# Mutating a minibinder against a Curtobacterium ASCH domain-containing protein

The target was an ASCH domain-containing protein from Curtobacterium.

Target sequence: MSADRCVLLSVRPQYAHALLAGTKTAEVRRRFPDLDAGTILFVYSSSPERKVIGTLRLKAVHQLHPTTVWQRFKRMIGIDQAYLDDYLRGASNAAIVEVDEPQQWSETVTLQQLRDHLGLEPAQSYRYLDLWTAEQLEEIRSLDSGVTNTTSPAWTAA

Starting binder: NNEPRDADGNPYSPEERSLQRQIRALTRELKATGSEERAAELKRQILALWKQFIAARQRRKAAAQ

In silico complex, binder last:
Amino acid sequence: MSADRCVLLSVRPQYAHALLAGTKTAEVRRRFPDLDAGTILFVYSSSPERKVIGTLRLKAVHQLHPTTVWQRFKRMIGIDQAYLDDYLRGASNAAIVEVDEPQQWSETVTLQQLRDHLGLEPAQSYRYLDLWTAEQLEEIRSLDSGVTNTTSPAWTAA
Amino acid sequence: NNEPRDADGNPYSPEERSLQRQIRALTRELKATGSEERAAELKRQILALWKQFIAARQRRKAAAQ
């Protein structure tokens, strides 16, 4: 199962960067599917950045009552208790997406590239990627860096 | 062990598979070349093949409807 598909995960920029820096090791959602450990998550940093900035490895998805999240995950979720409580207000469930092995990319993939190269539109929360699409997403970043990646790019126009 | 499948669990068409092989082959050559002129040409070819792949995917999905 974990080798069958990857995920394109939409995350607000502040939290997307915290995940890839490793200072945040869990993402809080009201709903998220039980996926196999080892599933690769491509992190799409949403508006205003609108770009894929790297990958995470899924360690576990925990489904629990919203009132129990803080005591167990406060050190991992990268938000304070007031924000967590407001986010989960009225929810009957919380899904804690625990991750490891952050891989921050020096060459990111923009929304324009996702659309133009892959015909891929990020979802509001997440979407599945087949292995071919995931492979190609990795290759797109190499395409941009390979042609324009000289030591001193000369095209910064004045 | 099974044939490759898209995110919905459907197999790719023969046209899609051929384009996948071509894109992979050009990508390998792109990574190996030191020529900026050849690299630029390979990038154009890969992008053109991707447009063909997206169209082939659409044809397969339309035929399945």

All structures and binding effects described here were computed, and none was measured.

## Round 1: arginine 57 to serine

Arg57, in the binder's second helix, grazed the target's Leu118 and Gly119. The serine variant was predicted to bind worse and was dropped, leaving the starting design as the reference. Ser57 made no lasting contact, probably because it was too short to reach.

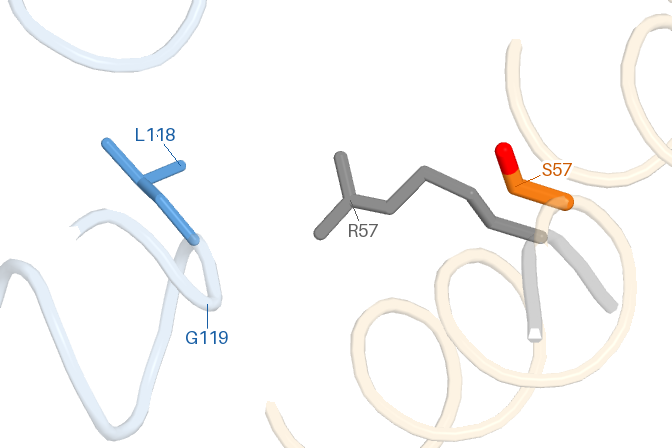
Arginine 57 to serine near target Leu118 and Gly119, with the old side chain gray, the new one orange and target residues blue. In every panel, a dashed line is a polar contact in that particular model; the text goes by what most predictions agree on, which may be fewer bonds.

## Round 2: alanine 40 to methionine

Ala40, also in the second helix, had no consistent contact with the target. Methionine left predicted binding about the same and was not kept. The longer side chain found no partner either.

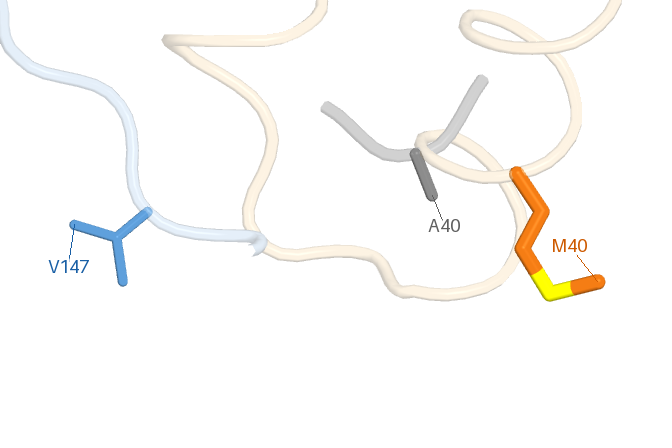
Alanine 40 to methionine, with target Val147.

## Round 3: aspartate 6 to lysine and lysine 43 to aspartate

Asp6, in the binder's N-terminal loop, brushed target Asp130, while Lys43 in the second helix lay against target Leu143. The expected effect on affinity was severely detrimental. No reliable pose emerged, and either charge reversal could have been responsible.

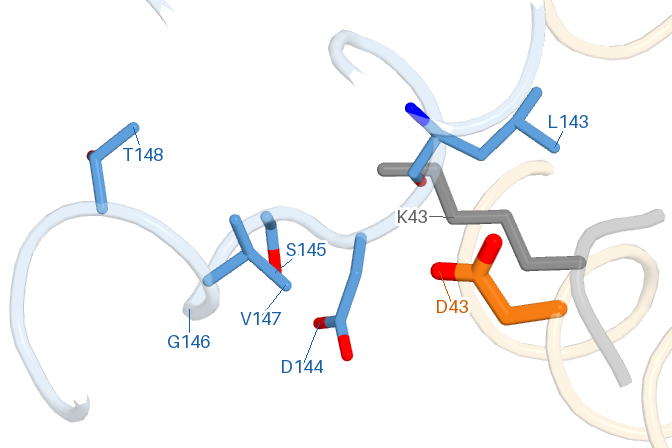
Lysine 43 to aspartate, with target residues Leu143 through Thr148.

## Round 4: arginine 5 to phenylalanine and arginine 24 to serine

The binder's loop residue Arg5 skimmed target Asp130. Arg24, in the first helix, packed against target Trp132 and formed a salt bridge with Glu135. The variant was modelled as a badly compromised binder.

Phe5 remained peripheral, Ser24 only grazed Trp132, and binder Trp50 lost its hydrogen bond to target Gln136. Losing Arg24's packing and charge pairing was a plausible cause, though that mutation was never tried alone.

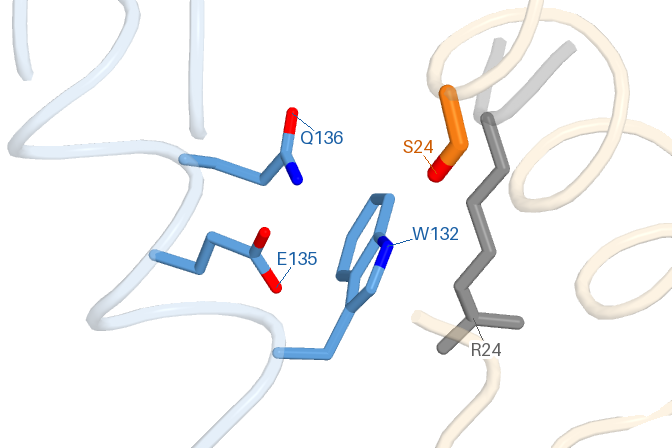
Arginine 24 to serine, with target Trp132, Glu135 and Gln136.

## Round 5: glutamate 3 to phenylalanine and leucine 47 to valine

Glu3, in the loop, made no lasting contact, and Leu47 in the second helix rested on target His117. The variant was predicted to bind better and became the reference, carrying both mutations forward.

In a shifted pose, Phe3 packed against target Leu131, Trp132 and Glu135, while Val47 still met His117. An aromatic ring covering that largely nonpolar patch was an attractive explanation, but the pairing left the credit unassigned.

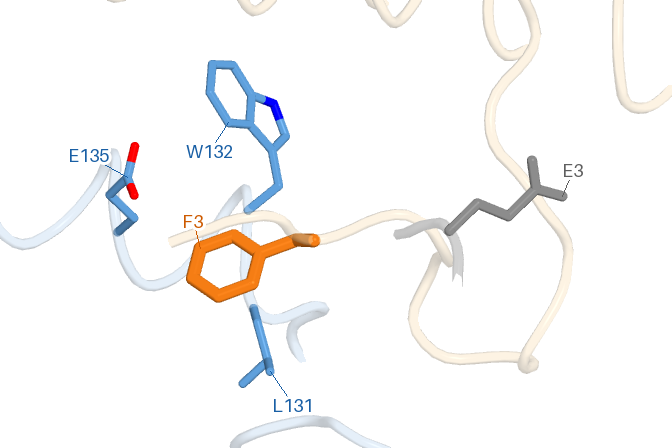
Glutamate 3 to phenylalanine, with target Leu131, Trp132 and Glu135 and the old binder superimposed on the new pose.

## Round 6: lysine 31 to tyrosine

Lys31, in the first helix, formed a salt bridge with target Glu139. Tyrosine hurt predicted binding. It packed against Glu139 and hydrogen-bonded to it, but a neutral hydroxyl apparently could not replace the positive charge.

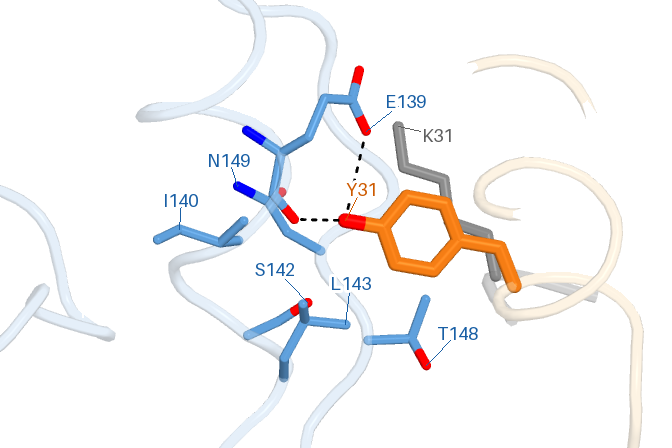
Lysine 31 to tyrosine, with target Glu139 and neighbors including Ile140 and Leu143.

## Round 7: alanine 7 to glycine and lysine 31 to glycine

The loop's Ala7 sat against the target's Arg5 and Asp130, and Lys31 paired with target Glu139. The computed effect on affinity was strongly detrimental. The pose moved, Gly7 retained only glancing contacts, and Gly31 lost the salt bridge. Either glycine might also have made the backbone too flexible.

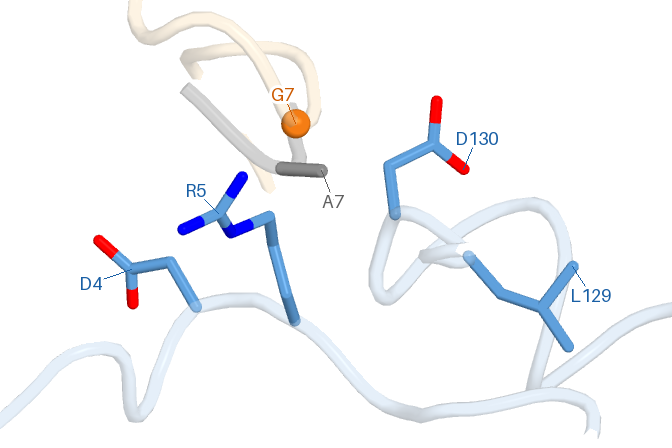
Alanine 7 to glycine, with the target's Asp4, Arg5, Leu129 and Asp130.

## Round 8: proline 4 to arginine

Pro4, in the loop, had no regular partner on the target. The arginine variant was modelled as an improved binder and became the reference.

Arg4 made no lasting contact either, but the pose shifted. Binder Asn1 reached target Leu131, and Ala7 traded target Arg5 for Tyr128 and Leu129, while Trp50 left target Leu118 and Trp132. The benefit was presumably indirect, perhaps because removing proline let the loop settle differently.

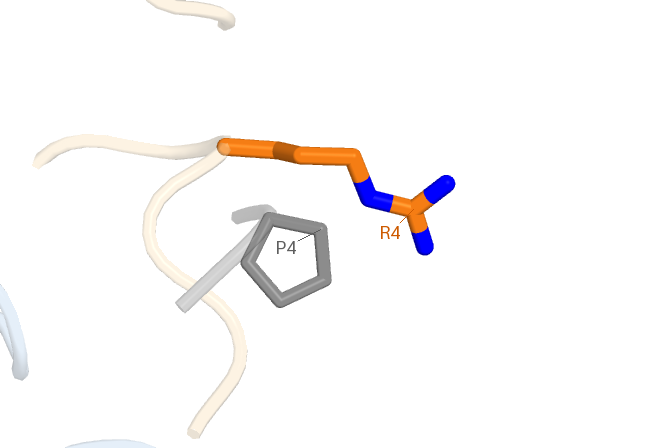
Proline 4 to arginine, with no target residue close enough to draw.

## Round 9: aspartate 6 to asparagine and isoleucine 46 to threonine

Asp6 lightly touched target Asp130, as Ile46 in the second helix did target Leu143. The variant was predicted to bind far worse and was dropped.

Asn6 still brushed Asp130, but Thr46 lost contact. Binder Ala7 gained a backbone hydrogen bond to Asp130 yet left target Tyr128 and Leu129, and Asn1 left Leu131. Either mutation might have unsettled the loop.

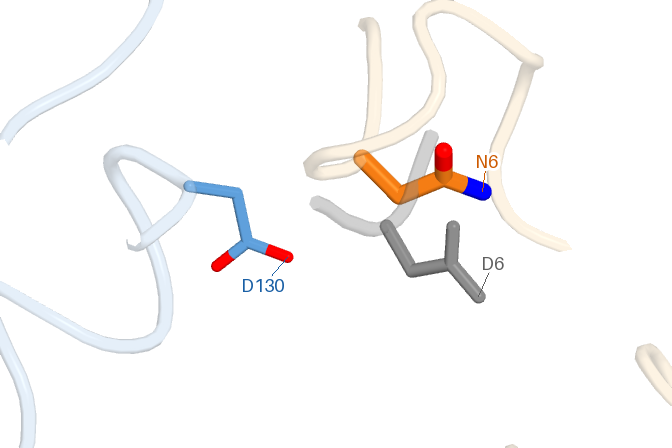
Aspartate 6 to asparagine, with target Asp130.

## Round 10: isoleucine 23 to phenylalanine

Ile23, in the first helix, packed against target Trp132. Phenylalanine made little difference to predicted binding and was not kept. The ring also reached target Gln136 and Glu139, but binder Thr27 lost its contact with Glu139, so gains and losses may have cancelled.

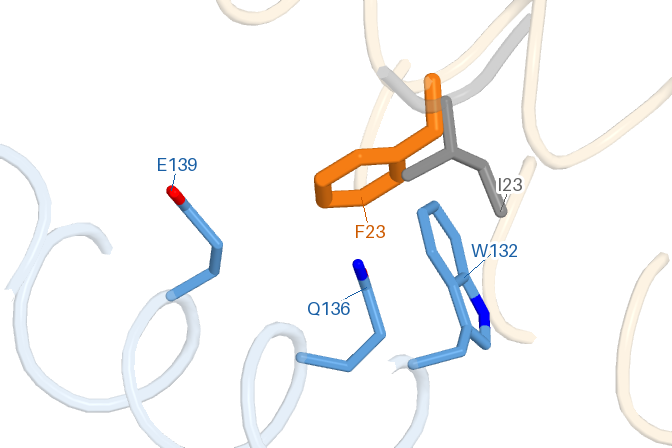
Isoleucine 23 to phenylalanine, with target Trp132, Gln136 and Glu139.

## Round 11: aspartate 6 to histidine and tyrosine 12 to phenylalanine

Asp6 grazed target Asp130. Tyr12, further along the loop, hydrogen-bonded to Asp130 and packed against both it and Trp132. Expected affinity fell sharply, and no dependable pose was found. Phenylalanine lacked the hydroxyl for that bond, but replacing Asp6 could also have explained the decline.

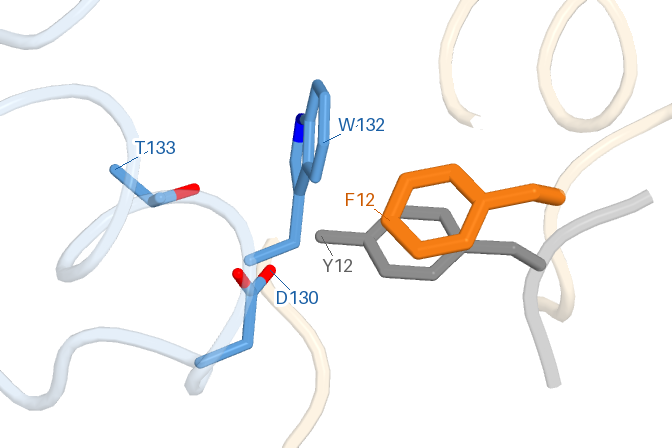
Tyrosine 12 to phenylalanine, with target Asp130, Trp132 and Thr133.

## Round 12: alanine 7 to glutamine

Ala7 nestled against target Tyr128, Leu129 and Asp130. The glutamine variant was modelled as a much weaker binder. Gln7 kept those partners, but binder Trp50 traded target Ile140 and Leu143 for packing against Leu118, Trp132 and Gln136. The longer side chain may have fitted poorly, disturbing the interface farther away.

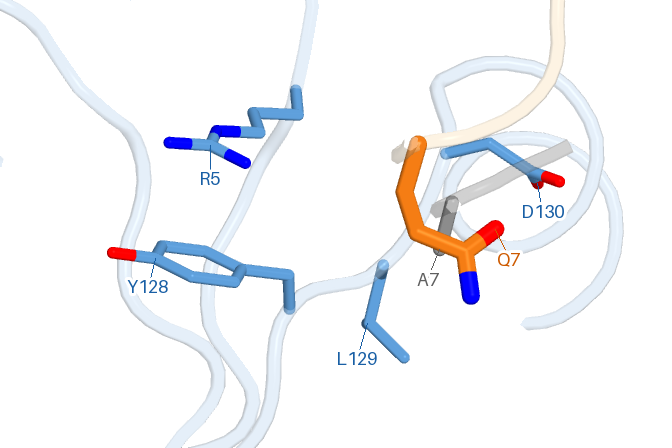
Alanine 7 to glutamine, with the target's Arg5, Tyr128, Leu129 and Asp130.

## Round 13: aspartate 6 to isoleucine

Asp6 had only its marginal contact with target Asp130. The isoleucine variant was predicted to bind far worse and was dropped.

Ile6 made no lasting contact and the pose shifted, with binder Asn1 and Phe3 leaving target Leu131 and Phe3 also leaving Trp132. Every variant lacking Asp6 had fared badly, suggesting that it shaped the loop, a role aspartate often plays by hydrogen-bonding to nearby backbone.

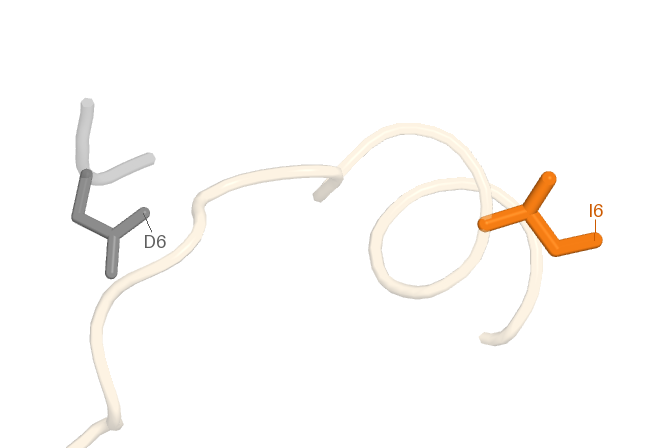
Aspartate 6 to isoleucine, with the old binder superimposed on the new pose and no target residue close enough to draw.

## Round 14: glutamine 20 to valine

Gln20, in the first helix, lay against target Trp132. Valine greatly harmed predicted binding. It still touched Trp132, but the pose changed and binder Phe3 lost target Leu131 and Glu135. The short, branched side chain may have supported the helix or the neighboring loop less well.

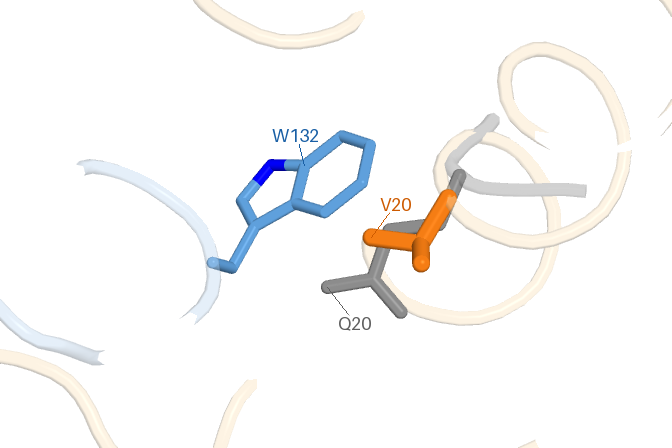
Glutamine 20 to valine, with target Trp132.

## Round 15: glutamate 36 to glutamine and phenylalanine 53 to leucine

In the second helix, Glu36 had no steady partner and Phe53 packed against target Trp132. The expected effect on affinity was detrimental. Gln36 stayed clear and Leu53 still met Trp132, but binder Tyr12 stopped packing against target Asp130 and Trp132. The contacts did not reveal which mutation was responsible.

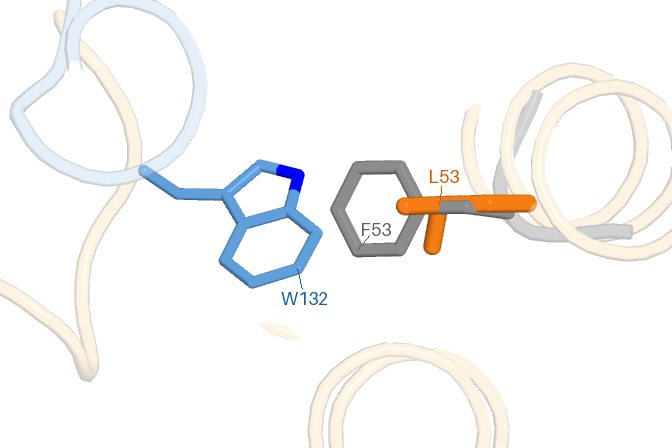
Phenylalanine 53 to leucine, with target Trp132.

## Round 16: alanine 7 to threonine and phenylalanine 53 to methionine

Ala7 touched target Tyr128, Leu129 and Asp130, and Phe53 touched target Trp132. The variant was modelled as equivalent to the reference and was not kept.

Thr7 packed against Tyr128 and hydrogen-bonded to Asp130, including its backbone, while Met53 stayed on Trp132. A compact polar residue thus seemed acceptable at position 7, unless the two effects offset each other.

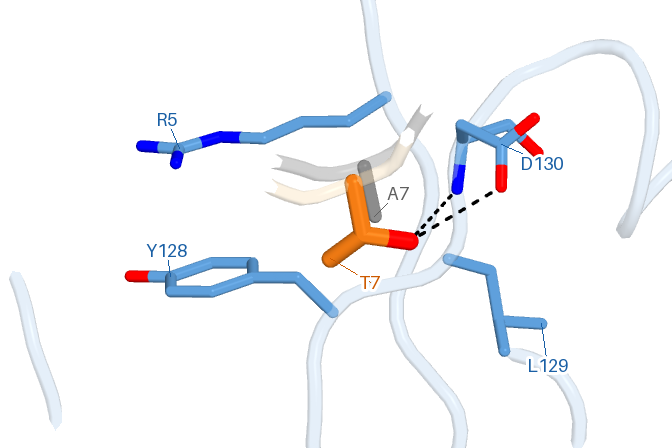
Alanine 7 to threonine, with the target's Arg5, Tyr128, Leu129 and Asp130.

## Round 17: phenylalanine 3 to leucine

Phe3 covered target Leu131, Trp132 and Glu135. The leucine variant was predicted to bind far worse and was dropped. Leu3 reached only Leu131, the pose shifted, and binder Lys43 and Trp50 lost target Leu143. Hydrophobicity alone seemed insufficient, and the patch probably needed a broad, flat ring.

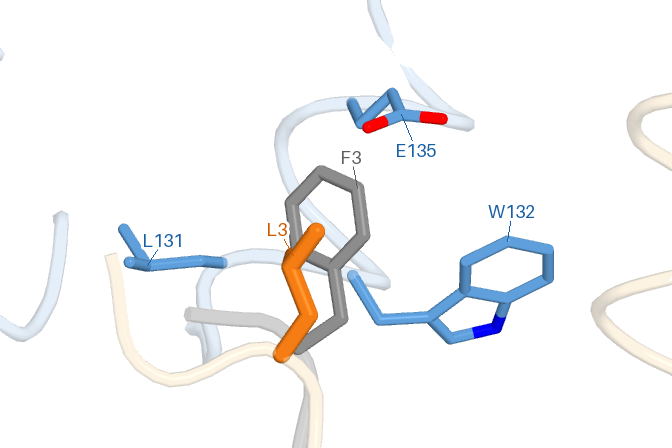
Phenylalanine 3 to leucine, with target Leu131, Trp132 and Glu135.

## Round 18: phenylalanine 3 to tyrosine and lysine 31 to arginine

Phe3 lay across target Leu131, Trp132 and Glu135, and Lys31 paired with target Glu139. Together the mutations left predicted binding essentially unchanged, and neither was kept.

Tyr3 preserved the packing and added a hydrogen bond to Glu135, although binder Arg24 lost its salt bridge there. Arg31 still paired with Glu139. Conserving both ring and charge probably explained the tolerance.

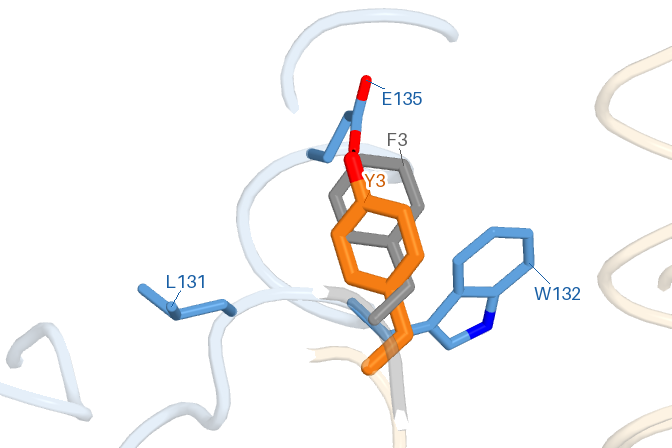
Phenylalanine 3 to tyrosine, with target Leu131, Trp132 and Glu135.

## The final design

The best design came from round 8 and carried glutamate 3 to phenylalanine, proline 4 to arginine and leucine 47 to valine. It was predicted to bind far better than the start, with a confidently modelled interface.

Final binder: NNFRRDADGNPYSPEERSLQRQIRALTRELKATGSEERAAELKRQIVALWKQFIAARQRRKAAAQ

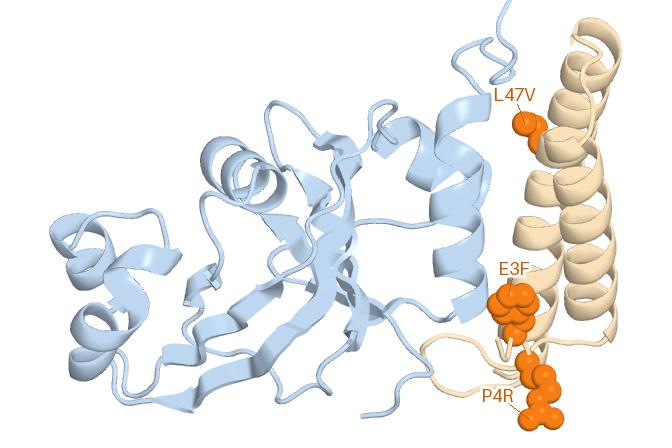
The final complex, with the target pale blue, the binder pale orange and side chains differing from the start as orange spheres.

## What the target wanted from a binder

The predictions favored enclosing target Trp132 with binder Phe3, Tyr12, Gln20, Ile23, Arg24 and Phe53. Position 3 did best with an aromatic ring that also reached target Leu131 and Glu135. Positive side chains at binder positions 24 and 31 suited target Glu135 and Glu139, and Tyr12 supplied a hydrogen bond to target Asp130.

Along the second helix, the bulky Trp50 covered target His117, Ile140 and Leu143 and hydrogen-bonded to Gln136. Val47 and Ile54 added nonpolar packing around His117, and the long Arg57 reached the backbone of target Leu118 and Gly119.

In the binder's loop, the predictions favored aspartate at 6, arginine over proline at 4, and a compact alanine or possibly threonine at 7. They argued against replacing Asp6, leucine at 3, glutamine at 7, valine at 20, a neutral residue at 31 and serine at 57. Extra bulk at 23 or 40 brought no predicted gain.